# Side-chain changes in a minibinder against an HTH marR-type domain-containing protein

The binder covered a largely helical surface of its target, an HTH marR-type domain-containing protein, where aromatic and aliphatic side chains lay alongside acidic ones and a short glycine-containing loop. All structures and binding effects described here were predicted by computation, and none was observed experimentally.

Target sequence: MSPDEAEFVDRMGLFFEGLGGPRTMGRVYGWLMICNPPQQSLAELATALSVSKASISTVARQLLAAGMIERLPSASREHRYRVTPGGFTHVLNVQLSLMQPGVPAAEFGLRILGEDRPEQRQRLEDFRDFCEFCNTDYRDELERLWQDYRARRQR

Starting binder, 67 residues: SKKLKDMTLKELEKVHIKIAKEKGKTPMEYLISIMRKMRNNDGITEDEKILLYGMVLLFLMKQNFGN

Co-folded model of the target and the binder:
Amino acid sequence: MSPDEAEFVDRMGLFFEGLGGPRTMGRVYGWLMICNPPQQSLAELATALSVSKASISTVARQLLAAGMIERLPSASREHRYRVTPGGFTHVLNVQLSLMQPGVPAAEFGLRILGEDRPEQRQRLEDFRDFCEFCNTDYRDELERLWQDYRARRQR
Amino acid sequence: SKKLKDMTLKELEKVHIKIAKEKGKTPMEYLISIMRKMRNNDGITEDEKILLYGMVLLFLMKQNFGN
Repeated sequence: MSPDEAEFVDRMGLFFEGLGGPRTMGRVYGWLMICNPPQQSLAELATALSVSKASISTVARQLLAAGMIERLPSASREHRYRVTPGGFTHVLNVQLSLMQPGVPAAEFGLRILGEDRPEQRQRLEDFRDFCEFCNTDYRDELERLWQDYRARRQR
Repeated sequence: SKKLKDMTLKELEKVHIKIAKEKGKTPMEYLISIMRKMRNNDGITEDEKILLYGMVLLFLMKQNFGN
């Protein structure tokens, strides 16, 4: 890792930390965006970033769940990871889709609540409606805006 | 004063909280009210759209970064 690459990784760490996330998550994601080869094992990431393999494993699970990285099929027992292809659009779609299970969960809660808990019912209805909105109207609108922005920038 | 379209997410969050307070709502209650305006085609303003898009994005980022 060159000095300039190390600085980029550190800036990405600070960026994630500023968003309220772990600095190591930003460092792992930052390195995976620029590393060669583009796929890395947990051990390779731990070595490159001078961080424990346990810490890498923790943040890799978080990045996987966010759709920001993917695990590659491998004949070896060692899992390898890379940044998810398809760019930012895929990450956005994964993030919004994570809200979908909230809809059936809230609907179950609404079926079991009686009329004696109207504030709790309203809270579940708001939660269900928000989860559904994220996975429908908002997703379509955000994707449209992102594609429009990209088209303007390339002119 | 600075237009909403030129604000950072942190600046937008501060504006959202301020407007919610002026309306006697929590930030989440205000967000849901804007969401419902969009779903119902009920005269949502451009500033309300910017707040809606920014606050949903901020919520998703906090969900993934543990904040």

Each variant was compared with its parent, the best design up to that point.

## Ile32Lys

Ile32Lys was predicted to be damaging. In the binder's second helix, Ile32 had rested against target Asp126. Lysine might have paired with that acid, but the variant could not be placed reliably, leaving the cause unresolved.

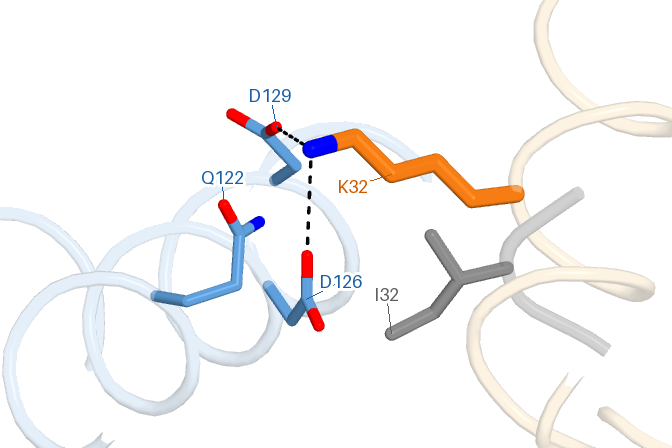
Ile32Lys near target Gln122, Asp126 and Asp129, with the old side chain gray, the new one orange and target residues blue. Here and below, any dashes link polar atoms that lie close in one sampled model; the description keeps to bonds found in a majority of the models.

## Asn67Ile

Asn67Ile was predicted to be tolerated, without advantage, and was not kept. The binder's terminal asparagine had no consistent partner, and isoleucine only grazed target Gly20, probably burying too little surface to matter.

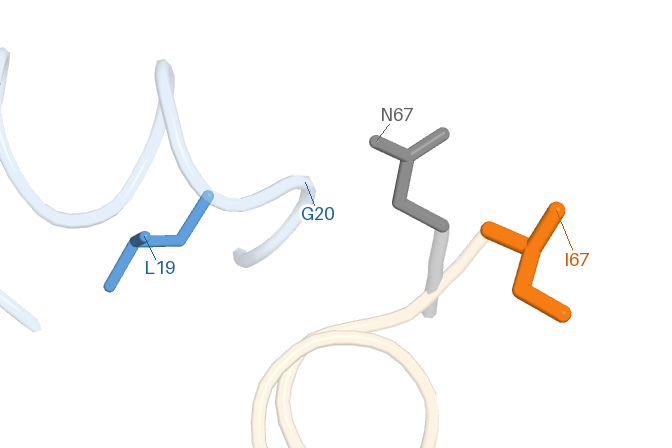
Asn67Ile beside target Leu19 and Gly20.

## Met35Val

Met35Val was inferior by the score. From the second helix, methionine had reached target Asp129, Phe130 and Phe133. The shorter, branched valine may have fitted this site poorly, although no dependable model of the complex emerged.

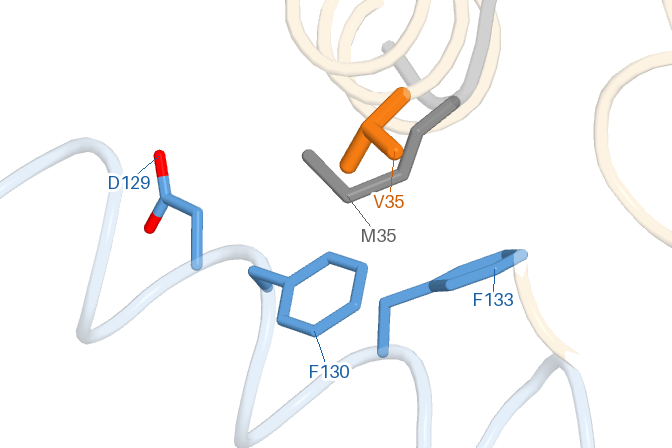
Met35Val with target Asp129, Phe130 and Phe133.

## Ile32Ala and Leu57Arg

Together, Ile32Ala and Leu57Arg were predicted to destabilize the complex. One shortened the side chain lying against target Asp126; the other put a charge in the third helix, where leucine had brushed target Tyr138. The binding arrangement was uncertain, and neither change could be blamed alone.

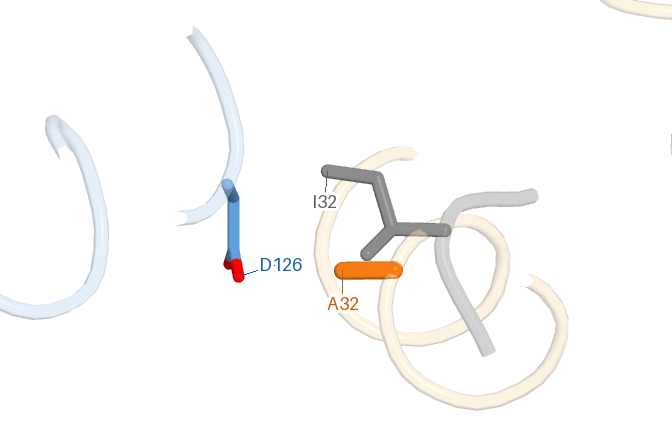
Ile32Ala opposite target Asp126.

## Met38Tyr

Met38Tyr was predicted to be advantageous and was carried forward. This second-helix position kept its contact with target Phe133 and exchanged Glu141 for Asp137, while binder Asn64 gained packing against target Gln95. An aromatic ring with a polar tip plausibly suited this boundary between a phenylalanine and acidic residues.

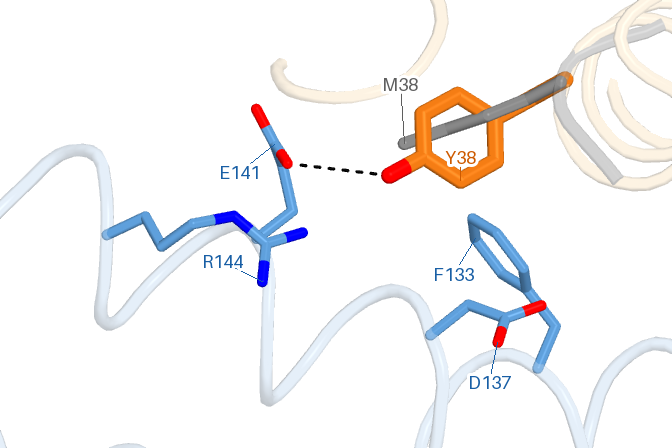
Met38Tyr among target Phe133, Asp137, Glu141 and Arg144.

## Arg36Ser

Arg36Ser was predicted to be severely damaging. Arginine had formed salt bridges from the second helix to target Asp126 and Asp129, which short, neutral serine cannot do. Lost charge pairing was the likely cause, though the variant's placement was unreliable.

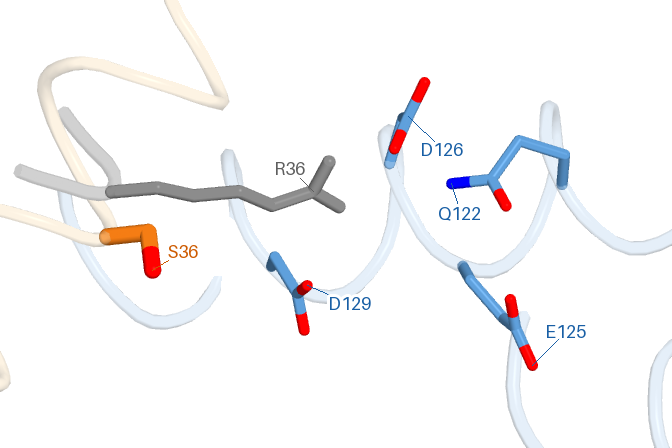
Arg36Ser facing target Gln122, Glu125, Asp126 and Asp129.

## Met35Leu

By the score, Met35Leu was inferior to the parent. Leucine still touched target Asp129, Phe130 and Phe133, but binder Arg36 and Arg39 lost their respective salt bridges to target Asp129 and Asp137, and Arg39 approached the target's like-charged Arg128. Branching may have disturbed the helix's seating, outweighing a new hydrogen bond from binder Tyr38 to target Asp137.

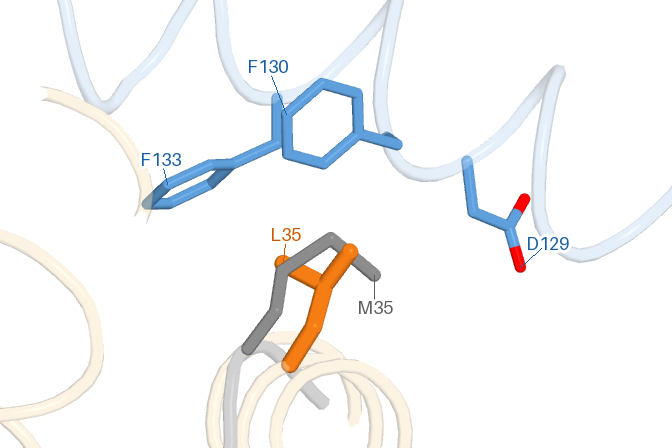
Met35Leu against target Asp129, Phe130 and Phe133.

## Leu31Trp

Leu31Trp was predicted to destabilize the complex. Leucine had met target Phe130, and tryptophan also reached Phe133. However, its second-helix neighbors Ile32 and Met35 lost contact with Phe130, and binder Arg36 lost its bridge to target Asp126, suggesting that the large ring displaced useful interactions.

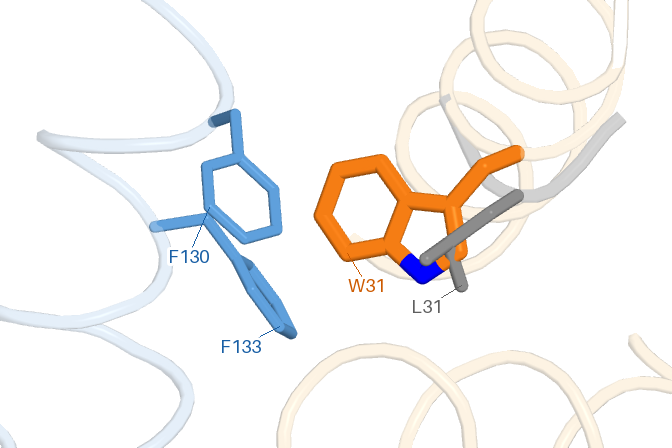
Leu31Trp beside target Phe130 and Phe133.

## Phe65Arg

Phe65Arg was predicted to be damaging. At the end of the third helix, phenylalanine had nestled among target Phe16, Leu19, Gly21 and Met25. Arginine instead touched target Gly20 and hydrogen-bonded to the backbone of Gly18 and Leu19, apparently a poor exchange for hydrophobic burial.

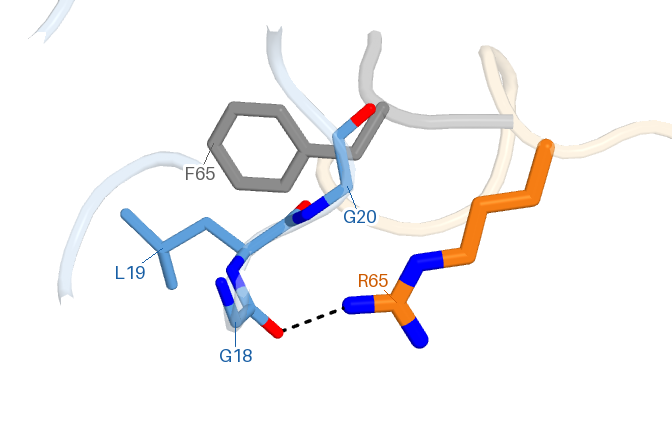
Phe65Arg near target Gly18, Leu19 and Gly20, with the old binder superimposed on the new pose.

## Met28Trp

Met28Trp was predicted to stabilize the complex, and this variant became the parent. Methionine had made no persistent contact, whereas tryptophan lay against target Asp126 and Phe130. Binder Leu60 also gained contact with target Gln95. The broad indole probably extended the second helix's binding face where there was room for it.

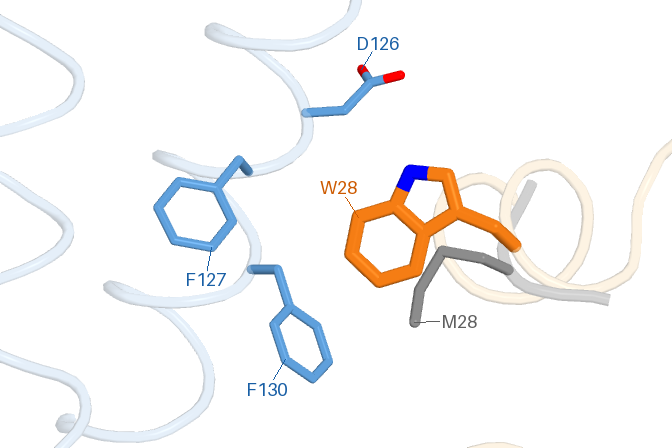
Met28Trp with target Asp126, Phe127 and Phe130.

## Gly66Ala

Gly66Ala was equivalent to the parent by the score and was not adopted. Glycine in the binder's tail had skimmed target Gly20, and alanine found no regular partner. A hydrogen bond from binder Tyr53 to target Glu141 disappeared without evident cost.

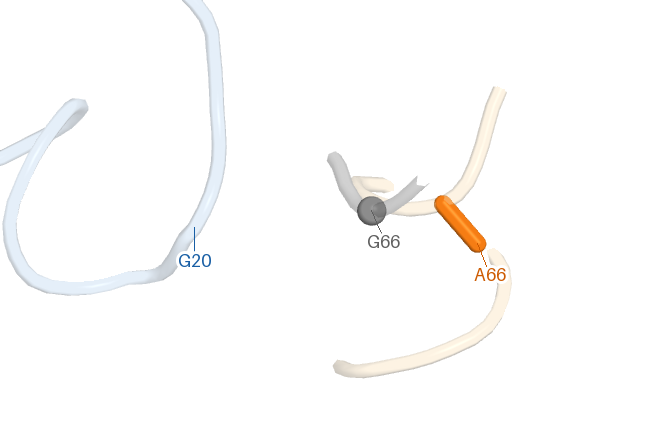
Gly66Ala near target Gly20.

## Ile32Phe

Ile32Phe was inferior by the score. Phenylalanine retained contact with target Asp126 and added Phe130, but binder Arg36 lost its bridge to target Asp129, and binder Tyr53 lost its hydrogen bond to target Glu141 and packing against Leu145. Taken with the lysine variant, this suggested a preference for a compact hydrophobic residue.

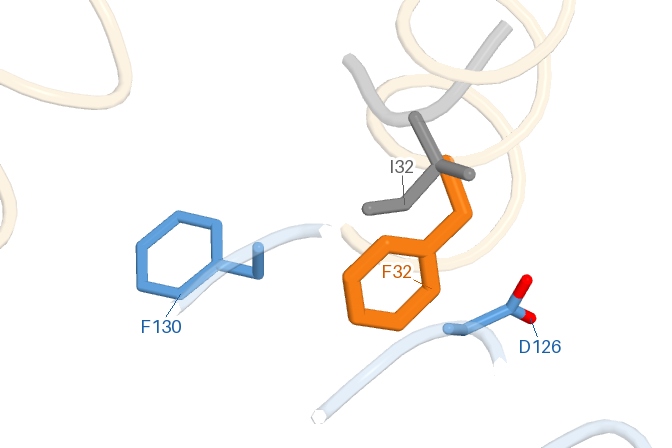
Ile32Phe against target Asp126 and Phe130.

## Lys10Ser and Asn64Ile

The combination of Lys10Ser and Asn64Ile was predicted to be highly advantageous, and both were retained. Position 10, in the first helix, had no lasting target contact before or after. In the third helix, Ile64 gave up asparagine's hydrogen bond to target Gln95 but packed against both Gln95 and Val91.

Nearby, binder Met61 reached target Phe88, and binder Gln63 formed hydrogen bonds with target Gln95, including its backbone. Better nonpolar packing around position 64 was a plausible explanation, but neither change was tested alone.

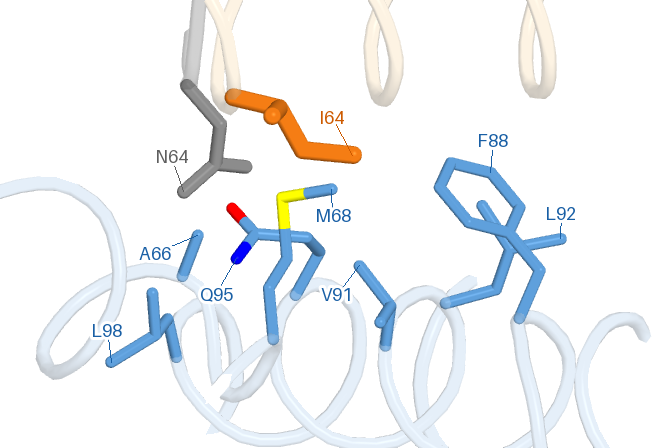
Asn64Ile amid target residues including Phe88, Val91, Leu92 and Gln95.

## Met35Glu and Leu60Tyr

Met35Glu with Leu60Tyr was predicted to destabilize the complex greatly. Glutamate put a negative charge where methionine had met target Asp129, Phe130 and Phe133, while tyrosine enlarged a third-helix residue that had fitted against target Gln95 and Leu96. Repulsion or crowding could have contributed, but no trustworthy structure was available to distinguish them.

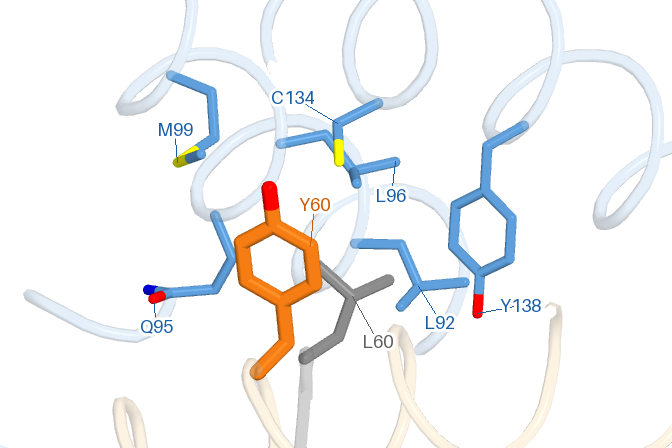
Leu60Tyr among target residues including Gln95, Leu96, Met99 and Tyr138.

## Leu31Gln and Ile64Val

The variant carrying Leu31Gln and Ile64Val was inferior by the score. Binder position 31 stayed in marginal contact with target Phe130, while Val64 kept target Gln95 but traded Val91 for Ala66. Either the smaller valine or the more polar glutamine could have been responsible.

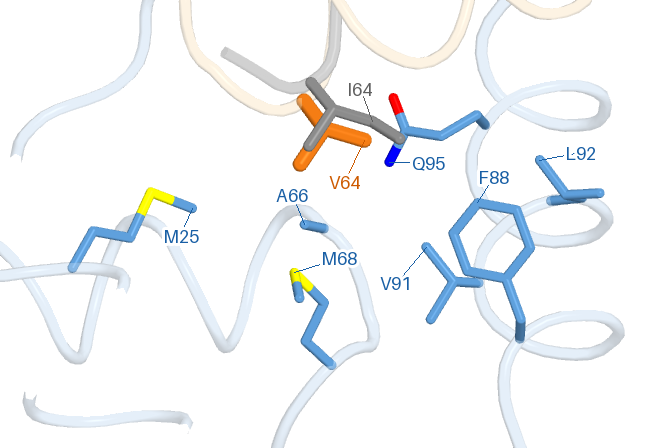
Ile64Val near target residues including Ala66, Val91 and Gln95.

## Met35Lys

Met35Lys was predicted to be strongly damaging. Lysine remained against target Asp129 and Phe133 but lost Phe130. Binder Trp28 also parted from target Asp126, and binder Arg36 no longer bridged to Asp129. A charged tip seemed ill suited to this partly aromatic site, despite the adjacent acid.

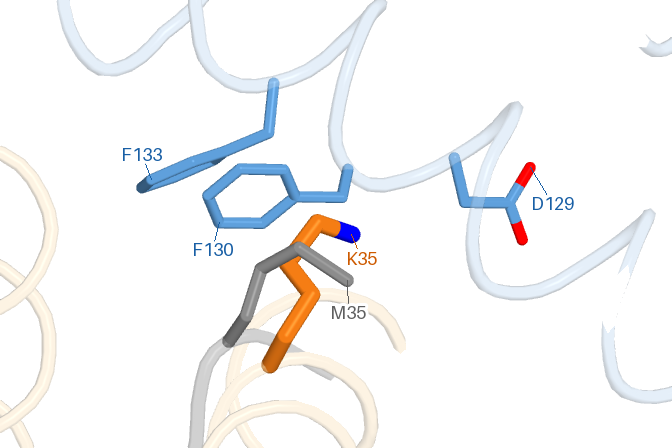
Met35Lys beside target Asp129, Phe130 and Phe133.

## Met35Trp

By the score, Met35Trp was far inferior. Like lysine, tryptophan kept target Asp129 and Phe133 but lost Phe130, with the same losses at binder Trp28 and Arg36. Hydrophobicity alone appeared insufficient, perhaps because the rigid ring could not follow methionine's path.

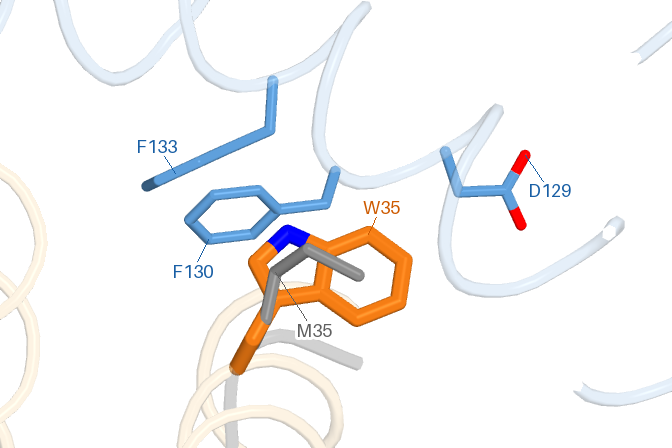
Met35Trp facing target Asp129, Phe130 and Phe133.

## Met35Gly

Met35Gly was predicted to destabilize the complex severely. Methionine's packing vanished, and binder Arg39 lost both its contact with target Phe133 and its salt bridge to Asp137. Glycine probably left a gap and may also have loosened the helix.

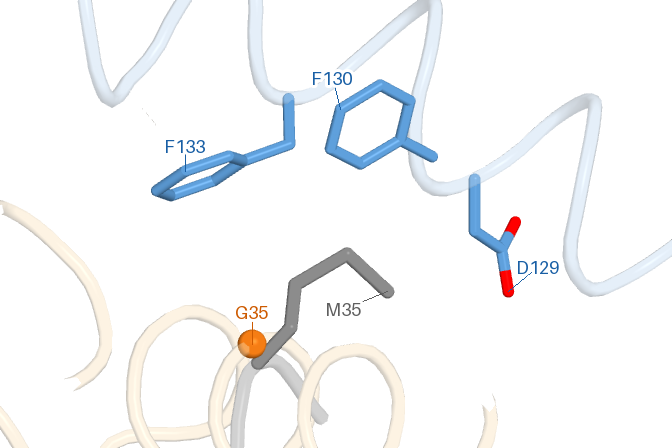
Met35Gly opposite target Asp129, Phe130 and Phe133.

## Phe59Val

Phe59Val was predicted to be tolerated, and the parent stayed unchanged. This third-helix position lost target Met99 but retained Phe130, which binder Val56 now also touched, possibly compensating for the missing ring.

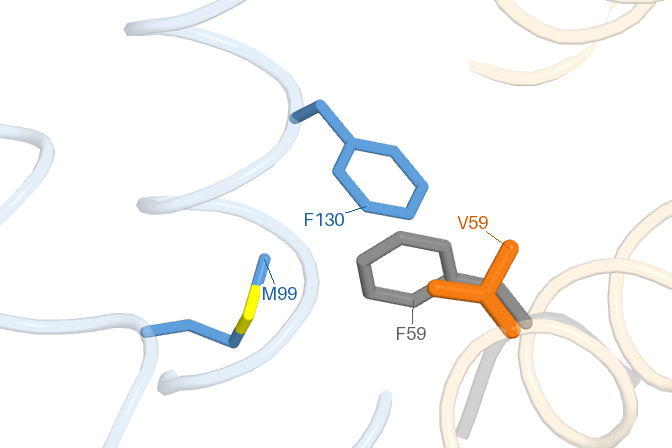
Phe59Val with target Met99 and Phe130.

## The resulting design and the target's preferences

The best design combined Lys10Ser, Met28Trp, Met38Tyr and Asn64Ile. It was far superior to the start by the score, and its interface was predicted with confidence.

Final sequence: SKKLKDMTLSELEKVHIKIAKEKGKTPWEYLISIMRKYRNNDGITEDEKILLYGMVLLFLMKQIFGN

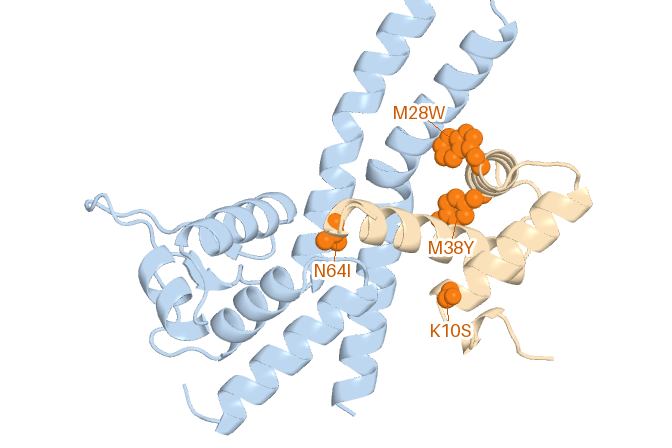
The final complex, with the target pale blue, the binder pale orange and side chains differing from the start as orange spheres.

On the binder's second helix, the predictions favored close packing around target Phe130 and Phe133, bordered by positive charge. Slender, flexible Met35 outranked every replacement tried. Aromatic residues suited positions 28 and 38, compact isoleucine suited position 32, and Arg36 paired with target Asp126 and Asp129, as Arg39 did with Asp137.

On the third helix, they favored an aromatic Phe65 against target Phe16, Leu19 and Met25, and an aliphatic Ile64 near target Val91, although the evidence for Ile64 came only from paired changes. Binder Tyr53, Leu60, Met61 and Gln63 supplied further contacts but were not varied individually. Positions 59, 66 and 67 accepted the changes tried.

The predictions disfavored extra bulk at binder positions 31, 32 and 35, charge at 32, 35 and 65, and removal of Arg36. New contacts tended to help only when the neighboring packing and salt bridges survived.